# Fitting a helical minibinder to a DUF2442 protein

This site asks a binder to do two kinds of chemistry at once. Aromatic and aliphatic side chains offer surface to bury, but they lie among acids and arginines, which are costly to strip of water without supplying a polar partner. The target was a DUF2442 domain-containing protein from Leptolyngbyaceae, and the binder was a 90-residue minibinder.

Target sequence: MLRNKAINAHYDRERKALVVDFADGSAGIWPVRLLEMVRYDGNAWVPVEATEAQLEAVELGGEHIYWDELGQDFRISDLKAGIYGREPWMAKIQQQMAIAS

Starting binder: MDVAELLRELAADPNKILEKAGIIEETVEDYKKHKVGKMSLEEVDEVISLLEQAAEEARIHGSDEEYYFFKANFSKFRIALFRREAKLEA

A model of the two together, with the target as the first chain:
Amino acid sequence: MLRNKAINAHYDRERKALVVDFADGSAGIWPVRLLEMVRYDGNAWVPVEATEAQLEAVELGGEHIYWDELGQDFRISDLKAGIYGREPWMAKIQQQMAIAS
Amino acid sequence: MDVAELLRELAADPNKILEKAGIIEETVEDYKKHKVGKMSLEEVDEVISLLEQAAEEARIHGSDEEYYFFKANFSKFRIALFRREAKLEA
């Protein structure tokens, strides 16, 4: 079985998306709005409001991508399976896609 | 405290994550400052595997606050482990 490792990760400003390139020449593309990113603001857990410069600082490490400054990481196998956050988040983005239809 | 032992406890009972918040913060900081740079590849891979197990248990069985706390407190630690792993495999 050919192992299809991630070899690069970057942020695409025009698509506002994470792009992961794989060894076989394929790529995964995930709009960043799908990814659950939260931080503690001293009172509550709130969505991260990242600048595009912060999103461009994405790194690839092992089977994960991460944004060190944002304190966020995502497992690539989860992204491939369509897992971007907790169940309430997943329900929210699925509802948004149904409305857009 | 031994981070592998801590992570096994959290995987076994993710509802202890907030109860052990102080121990988690202290252990993570100690490892980031003093221990990750000395870990072997086998030790790094074991801890990454335990982190993945505990994170999955927190996602499935923990409260939202426990999961978010776990994610926030272990995210930079996990990043340090990935960087160490990459260095060891170079």

Nothing was measured in a lab; every structure and outcome was a computed prediction. Each variant carried binder edits made on the best design so far and was compared with it.

## Variant 1: p.Arg59Trp and p.Lys71Tyr

With p.Arg59Trp and p.Lys71Tyr, predicted affinity fell. Binder Arg59, in helix 4, had hydrogen-bonded through its backbone to target Arg86, and binder Lys71, in helix 5, to the backbone of target Glu36. The variant could not be placed reliably, so the contacts did not reveal which bulky ring mattered.

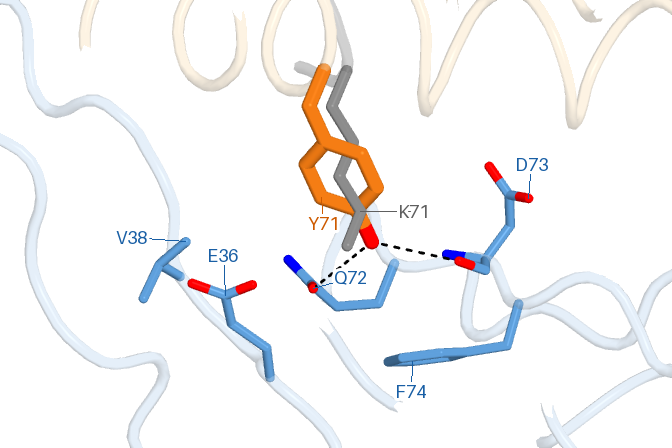
The p.Lys71Tyr edit near target Glu36 and Asp73, with the old side chain gray, the new one orange and target residues blue. Throughout, dashed lines are the polar contacts of just the one model drawn; the discussion ignores those that don't recur across predictions.

## Variant 2: p.Lys76Arg

The edit p.Lys76Arg left predicted affinity about level. From helix 5, either side chain formed a salt bridge with target Asp68 and a hydrogen bond to its backbone, as two long cations might.

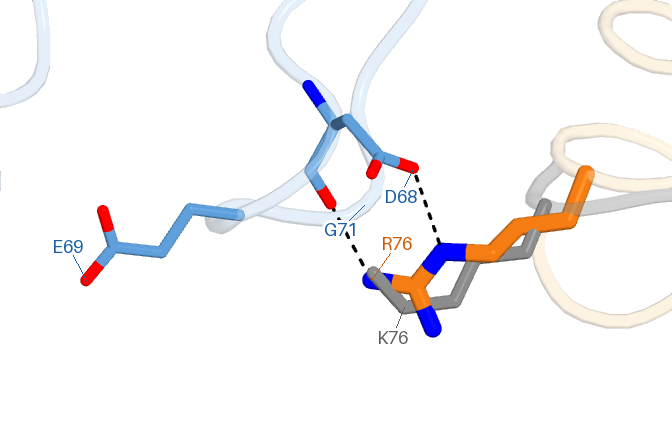
The p.Lys76Arg edit beside target Asp68, Glu69 and Gly71.

## Variant 3: p.Lys76Pro and p.Phe82Leu

Together, p.Lys76Pro and p.Phe82Leu hardly moved predicted affinity. Proline gave up the bonds to target Asp68, and binder Ser75 lost its hydrogen bond to target Gly71. Farther along helix 5, leucine covered target Gly61, His64 and Tyr66 as phenylalanine had. The lost bonds may have been worth little, or opposing effects may have cancelled.

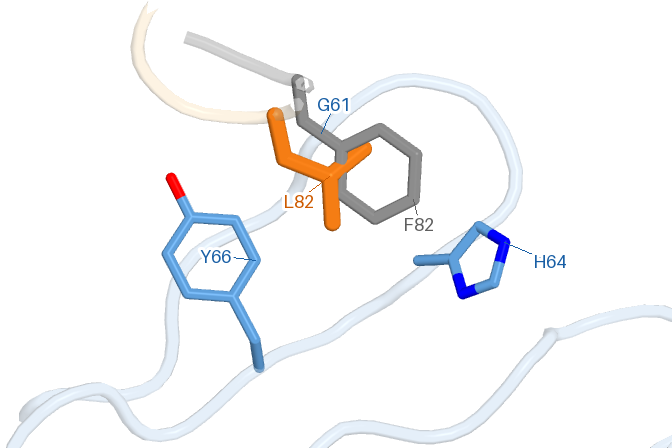
The p.Phe82Leu edit with target Gly61, His64 and Tyr66.

## Variant 4: p.Tyr68Phe and p.Arg83Lys

A binder carrying p.Tyr68Phe and p.Arg83Lys, both in helix 5, was predicted to bind about equally well. Lacking the hydroxyl, its Phe68 lost the hydrogen bond to target Glu36; it also left target Val38 but still met Trp45 and Arg86. Binder Arg83 had bridged target Glu59 and Asp68, whereas lysine paired only with Asp68 and leaned on target Tyr66. The start remained the best design so far.

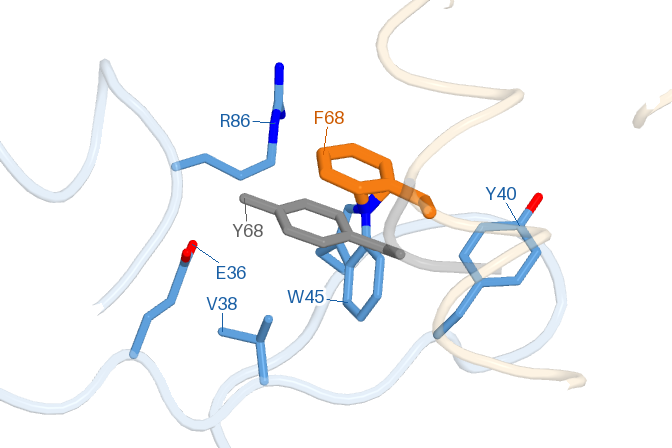
The p.Tyr68Phe edit among target Glu36, Val38, Trp45 and Arg86.

## Variant 5: p.Arg78Val

The edit p.Arg78Val was predicted to stabilize the complex and was kept. Valine replaced this helix 5 position's salt bridge to target Asp73 with simple packing. Meanwhile, binder Lys71 left target Glu36 to engage both the charge and the backbone of Asp73, and binder Phe82 reached target Gly62. Removing the arginine may have freed the acid for a better-placed partner.

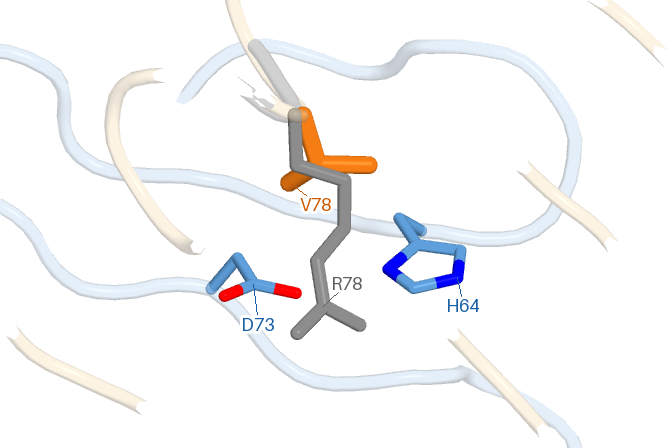
The p.Arg78Val edit near target His64 and Asp73.

## Variant 6: p.Ser63Thr

Predicted affinity held steady with p.Ser63Thr. Either residue in this binder loop only grazed target Arg86, so the added methyl probably had little to bury itself against.

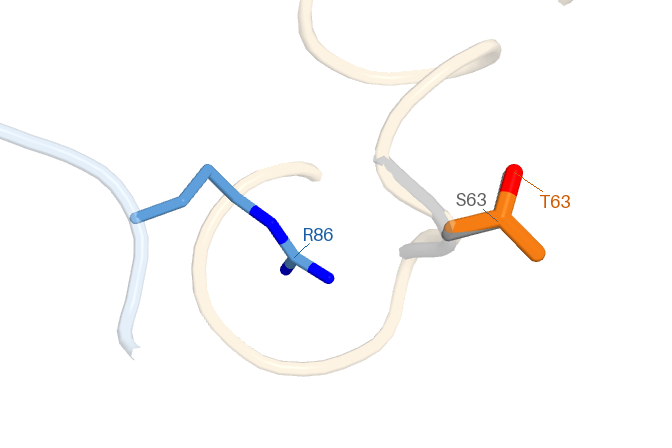
The p.Ser63Thr edit beside target Arg86.

## Variant 7: p.Glu56Asp and p.Arg83Lys

Predicted affinity rose with p.Glu56Asp and p.Arg83Lys, and both were carried forward. In helix 4, binder Glu56 had scarcely met target Arg75; the shorter aspartate formed a salt bridge with it, despite approaching the like charge of target Asp78. Binder Lys83 retained the bridge to target Asp68 but not to Glu59. The new ion pair was a plausible contributor, though neither edit was tested alone.

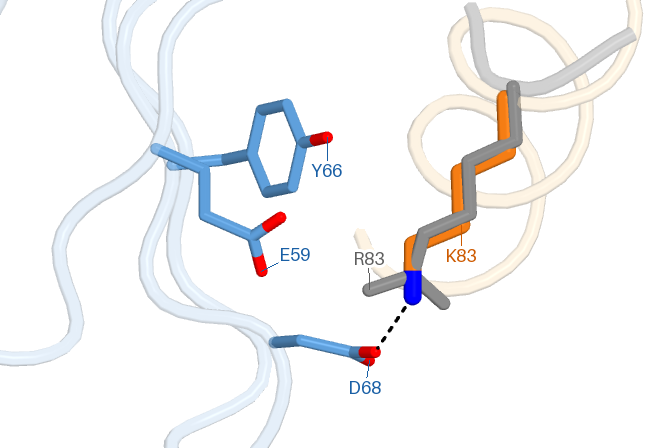
The p.Arg83Lys edit with target Glu59, Tyr66 and Asp68.

## Variant 8: p.Lys76Pro

On its own, p.Lys76Pro gave much higher predicted affinity and was retained. By now binder Lys76 merely rested against target Gly71, which proline only brushed. Elsewhere, binder Arg59 settled against target Gly85 and Arg86. Proline may have adjusted helix 5, but the local contacts did not explain so large a gain. It had brought no net benefit in variant 3, in an earlier background and with a companion edit.

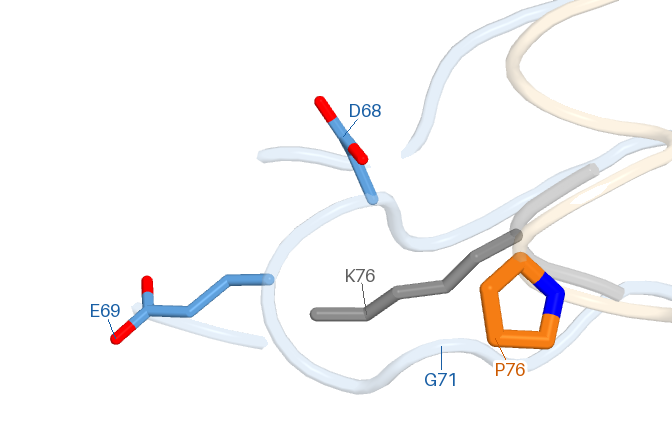
The p.Lys76Pro edit near target Asp68, Glu69 and Gly71.

## Variant 9: p.Tyr67Glu

The edit p.Tyr67Glu was predicted to destabilize the complex severely. Binder Tyr67, in helix 5, had lain against target Arg86, and the variant had no dependable bound arrangement. An acid might seem a natural partner for arginine, but the broad face of a ring apparently served better here.

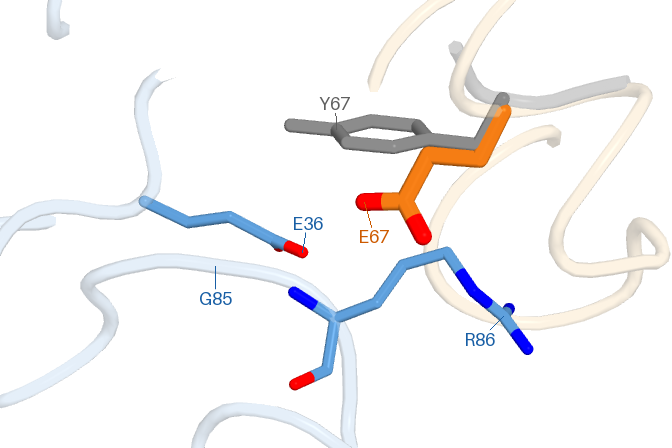
The p.Tyr67Glu variant laid onto the earlier design's pose, with target Glu36, Gly85 and Arg86.

## Variant 10: p.Asp64Glu and p.Tyr68Leu

Predicted affinity fell sharply with p.Asp64Glu and p.Tyr68Leu. Early in helix 5, the longer acid kept the salt bridge to target Arg86 and added packing, but binder Arg59 lost its backbone hydrogen bond to that arginine. Leucine still covered target Val38 and Trp45 while losing Glu36. Either disturbance could have been responsible.

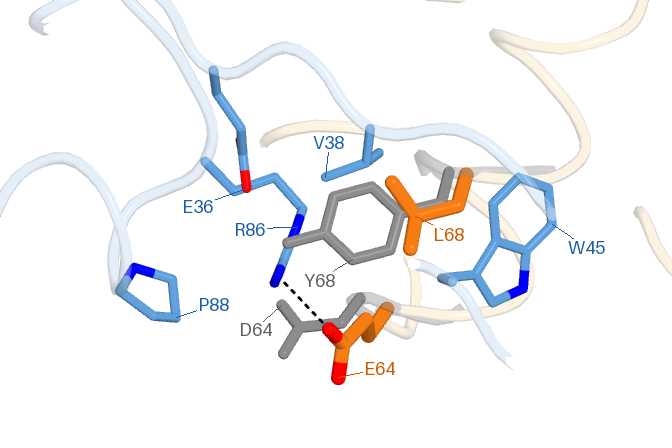
The p.Asp64Glu and p.Tyr68Leu edits among target Glu36, Val38, Trp45 and Arg86.

## Variant 11: p.Phe69Leu

With p.Phe69Leu, predicted affinity was essentially unchanged. Both side chains reached from helix 5 to target Trp45, suggesting that nonpolar surface sufficed here without a ring.

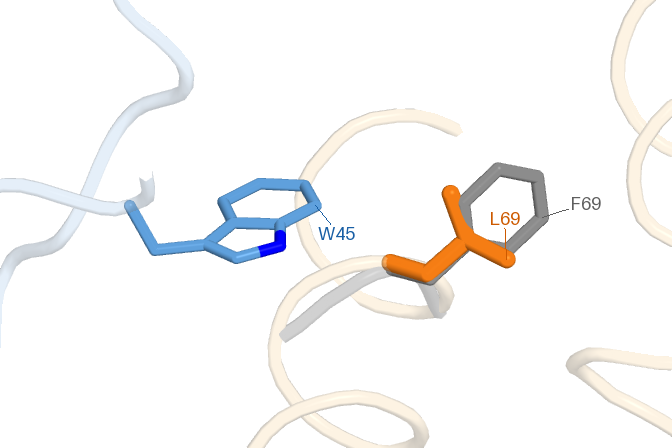
The p.Phe69Leu edit beside target Trp45.

## Variant 12: p.Arg59Leu

The edit p.Arg59Leu made little difference to predicted affinity. Leucine preserved the backbone hydrogen bond and packing with target Arg86 but let go of target Ile83 and Gly85. It also removed a positive charge near target Arg75, which may have offset that loss.

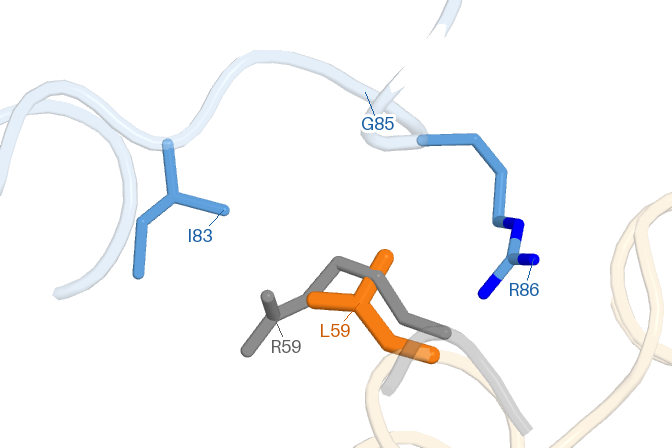
The p.Arg59Leu edit with target Ile83, Gly85 and Arg86.

## Variant 13: p.Arg59Ile

The p.Arg59Ile variant was predicted to bind far worse. Its backbone still hydrogen-bonded to target Arg86, but the packing against target Ile83, Gly85 and Arg86 vanished. Isoleucine branches closer to the backbone than leucine, which may have kept it from lying along the target arginine.

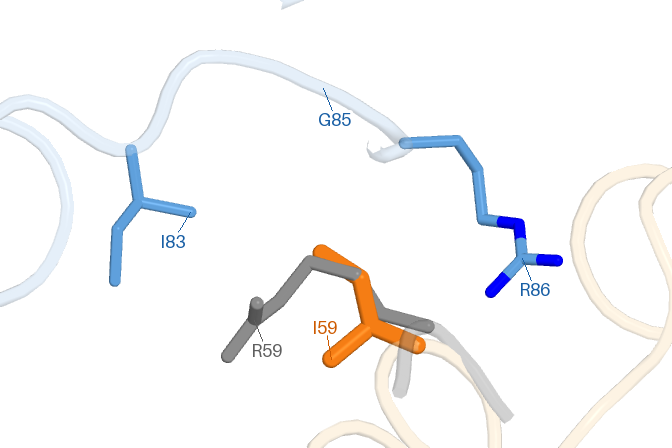
The p.Arg59Ile edit with target Ile83, Gly85 and Arg86.

## Variant 14: p.Val78Leu

Predicted affinity stayed about the same with p.Val78Leu. Valine by now only skimmed target Asp73, and leucine added just a glancing contact with target His64, presumably burying little more. Variant 8 remained the best design so far.

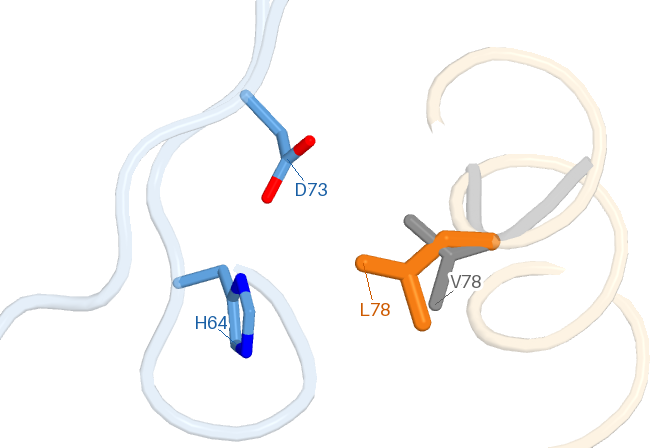
The p.Val78Leu edit near target His64 and Asp73.

## Variant 15: p.Leu51Tyr and p.Tyr68His

With p.Leu51Tyr and p.Tyr68His, the design was predicted to bind better, and both edits were kept. Binder Leu51, in helix 4, had made no lasting target contact; tyrosine reached target His64 and Asp73 and hydrogen-bonded to the acid. Binder His68 stayed against target Val38 and Trp45 but lost Glu36, while binder Ser75 gained bonds to the backbones of target Gly71 and Asp73. The richer network around Asp73 may have helped, though the edits were not separated.

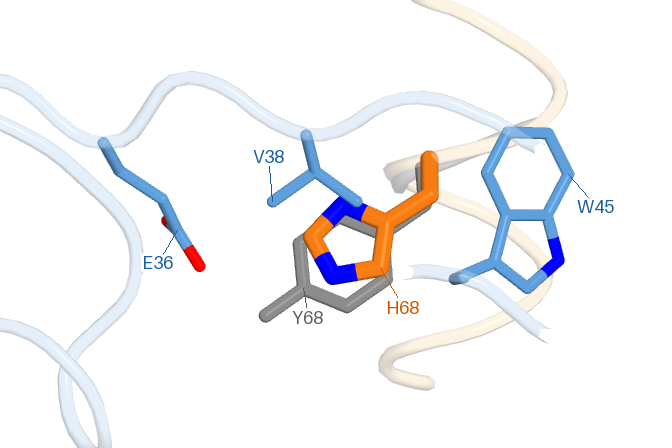
The p.Tyr68His edit among target Glu36, Val38 and Trp45.

## Variant 16: p.Ser75Thr

The edit p.Ser75Thr was roughly neutral for predicted affinity. Midway along helix 5, threonine kept the hydrogen bond to the target Asp73 side chain but exchanged serine's bonds to the target backbone for packing along Gly71, Gln72 and Asp73, apparently an even trade.

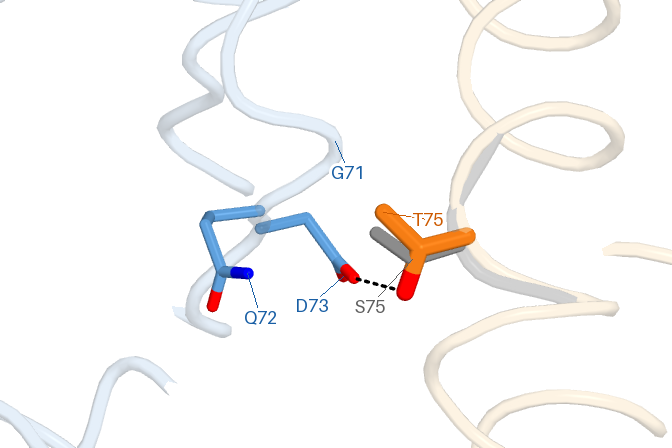
The p.Ser75Thr edit beside target Gly71, Gln72 and Asp73.

## Variant 17: p.His68Leu

Predicted affinity was lower with p.His68Leu. Leucine retained target Val38 and Trp45 and even reached Trp89, but binder Arg59 no longer lay against target Arg86. Both variants with leucine here fared worse, unlike those with phenylalanine or histidine, suggesting a preference for a flat ring.

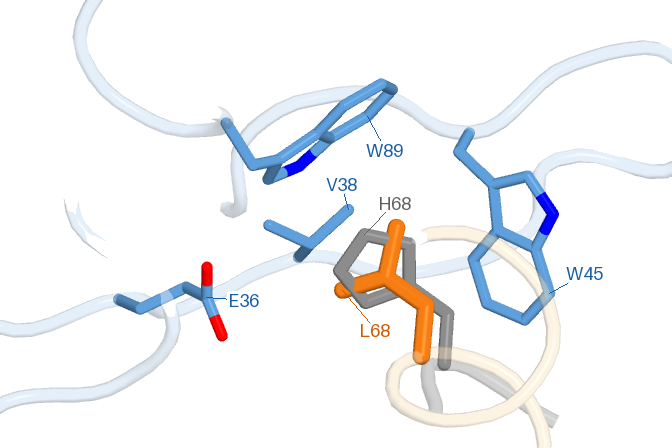
The p.His68Leu edit among target Glu36, Val38, Trp45 and Trp89.

## Variant 18: p.Tyr51Lys and p.Ile79Leu

The pair p.Tyr51Lys and p.Ile79Leu was predicted to destabilize the complex greatly. Binder Lys51 formed a salt bridge with target Asp73 but lacked the ring's packing. Binder Lys71 lost its own bridge to that acid, and binder Glu52 its hydrogen bond to target His64. In helix 5, leucine kept target Tyr66 and Asp68 but lost Gly71. The lysines may have competed for one carboxylate, although the leucine could also have contributed.

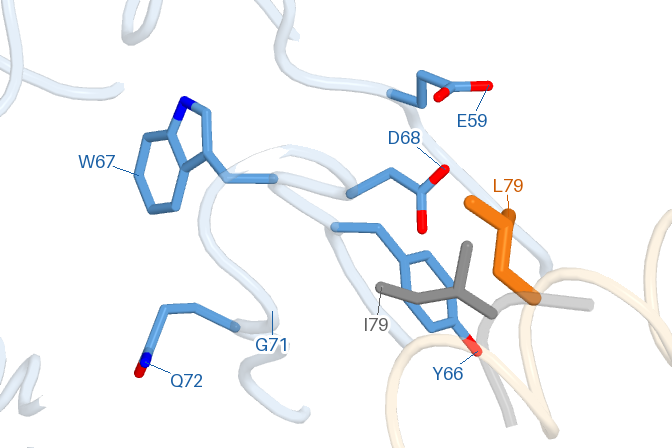
The p.Ile79Leu edit near target Tyr66, Asp68 and Gly71.

## What the target wanted

The best design overall was variant 15, which combined p.Leu51Tyr, p.Glu56Asp, p.Tyr68His, p.Lys76Pro, p.Arg78Val and p.Arg83Lys. Its interface was confidently modelled, and its predicted affinity was far higher than the start's.

Final binder: MDVAELLRELAADPNKILEKAGIIEETVEDYKKHKVGKMSLEEVDEVISLYEQAADEARIHGSDEEYHFFKANFSPFVIALFKREAKLEA

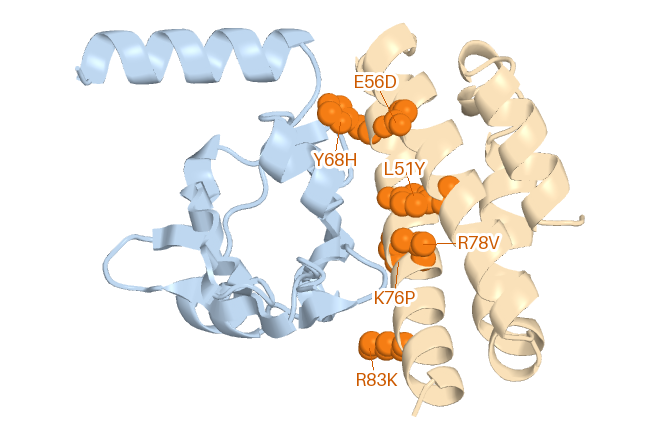
The whole final complex, with the target pale blue, the binder pale orange and side chains that differ from the start as orange spheres.

The predictions favored surrounding target Arg86 with binder Asp64, the ring of Tyr67, the backbone of Gly62 and arginine or leucine at position 59. Over target Trp45, they favored a ring at binder position 68, while phenylalanine or leucine served at 69. Target Asp73 was best met by binder Tyr51, Lys71 and a small hydroxyl side chain at 75, with an aliphatic residue at 78 and, in this background, proline at 76. Nonpolar binder Ile79 and Phe82 covered target Tyr66, and binder Lys83 paired with target Asp68.

On the binder, the predictions disfavored glutamate at 67, isoleucine at 59, leucine at 68 and, less certainly, a second cation competing for target Asp73. Overall, they favored close-fitting shapes and well-placed polar partners over simply adding opposite charges.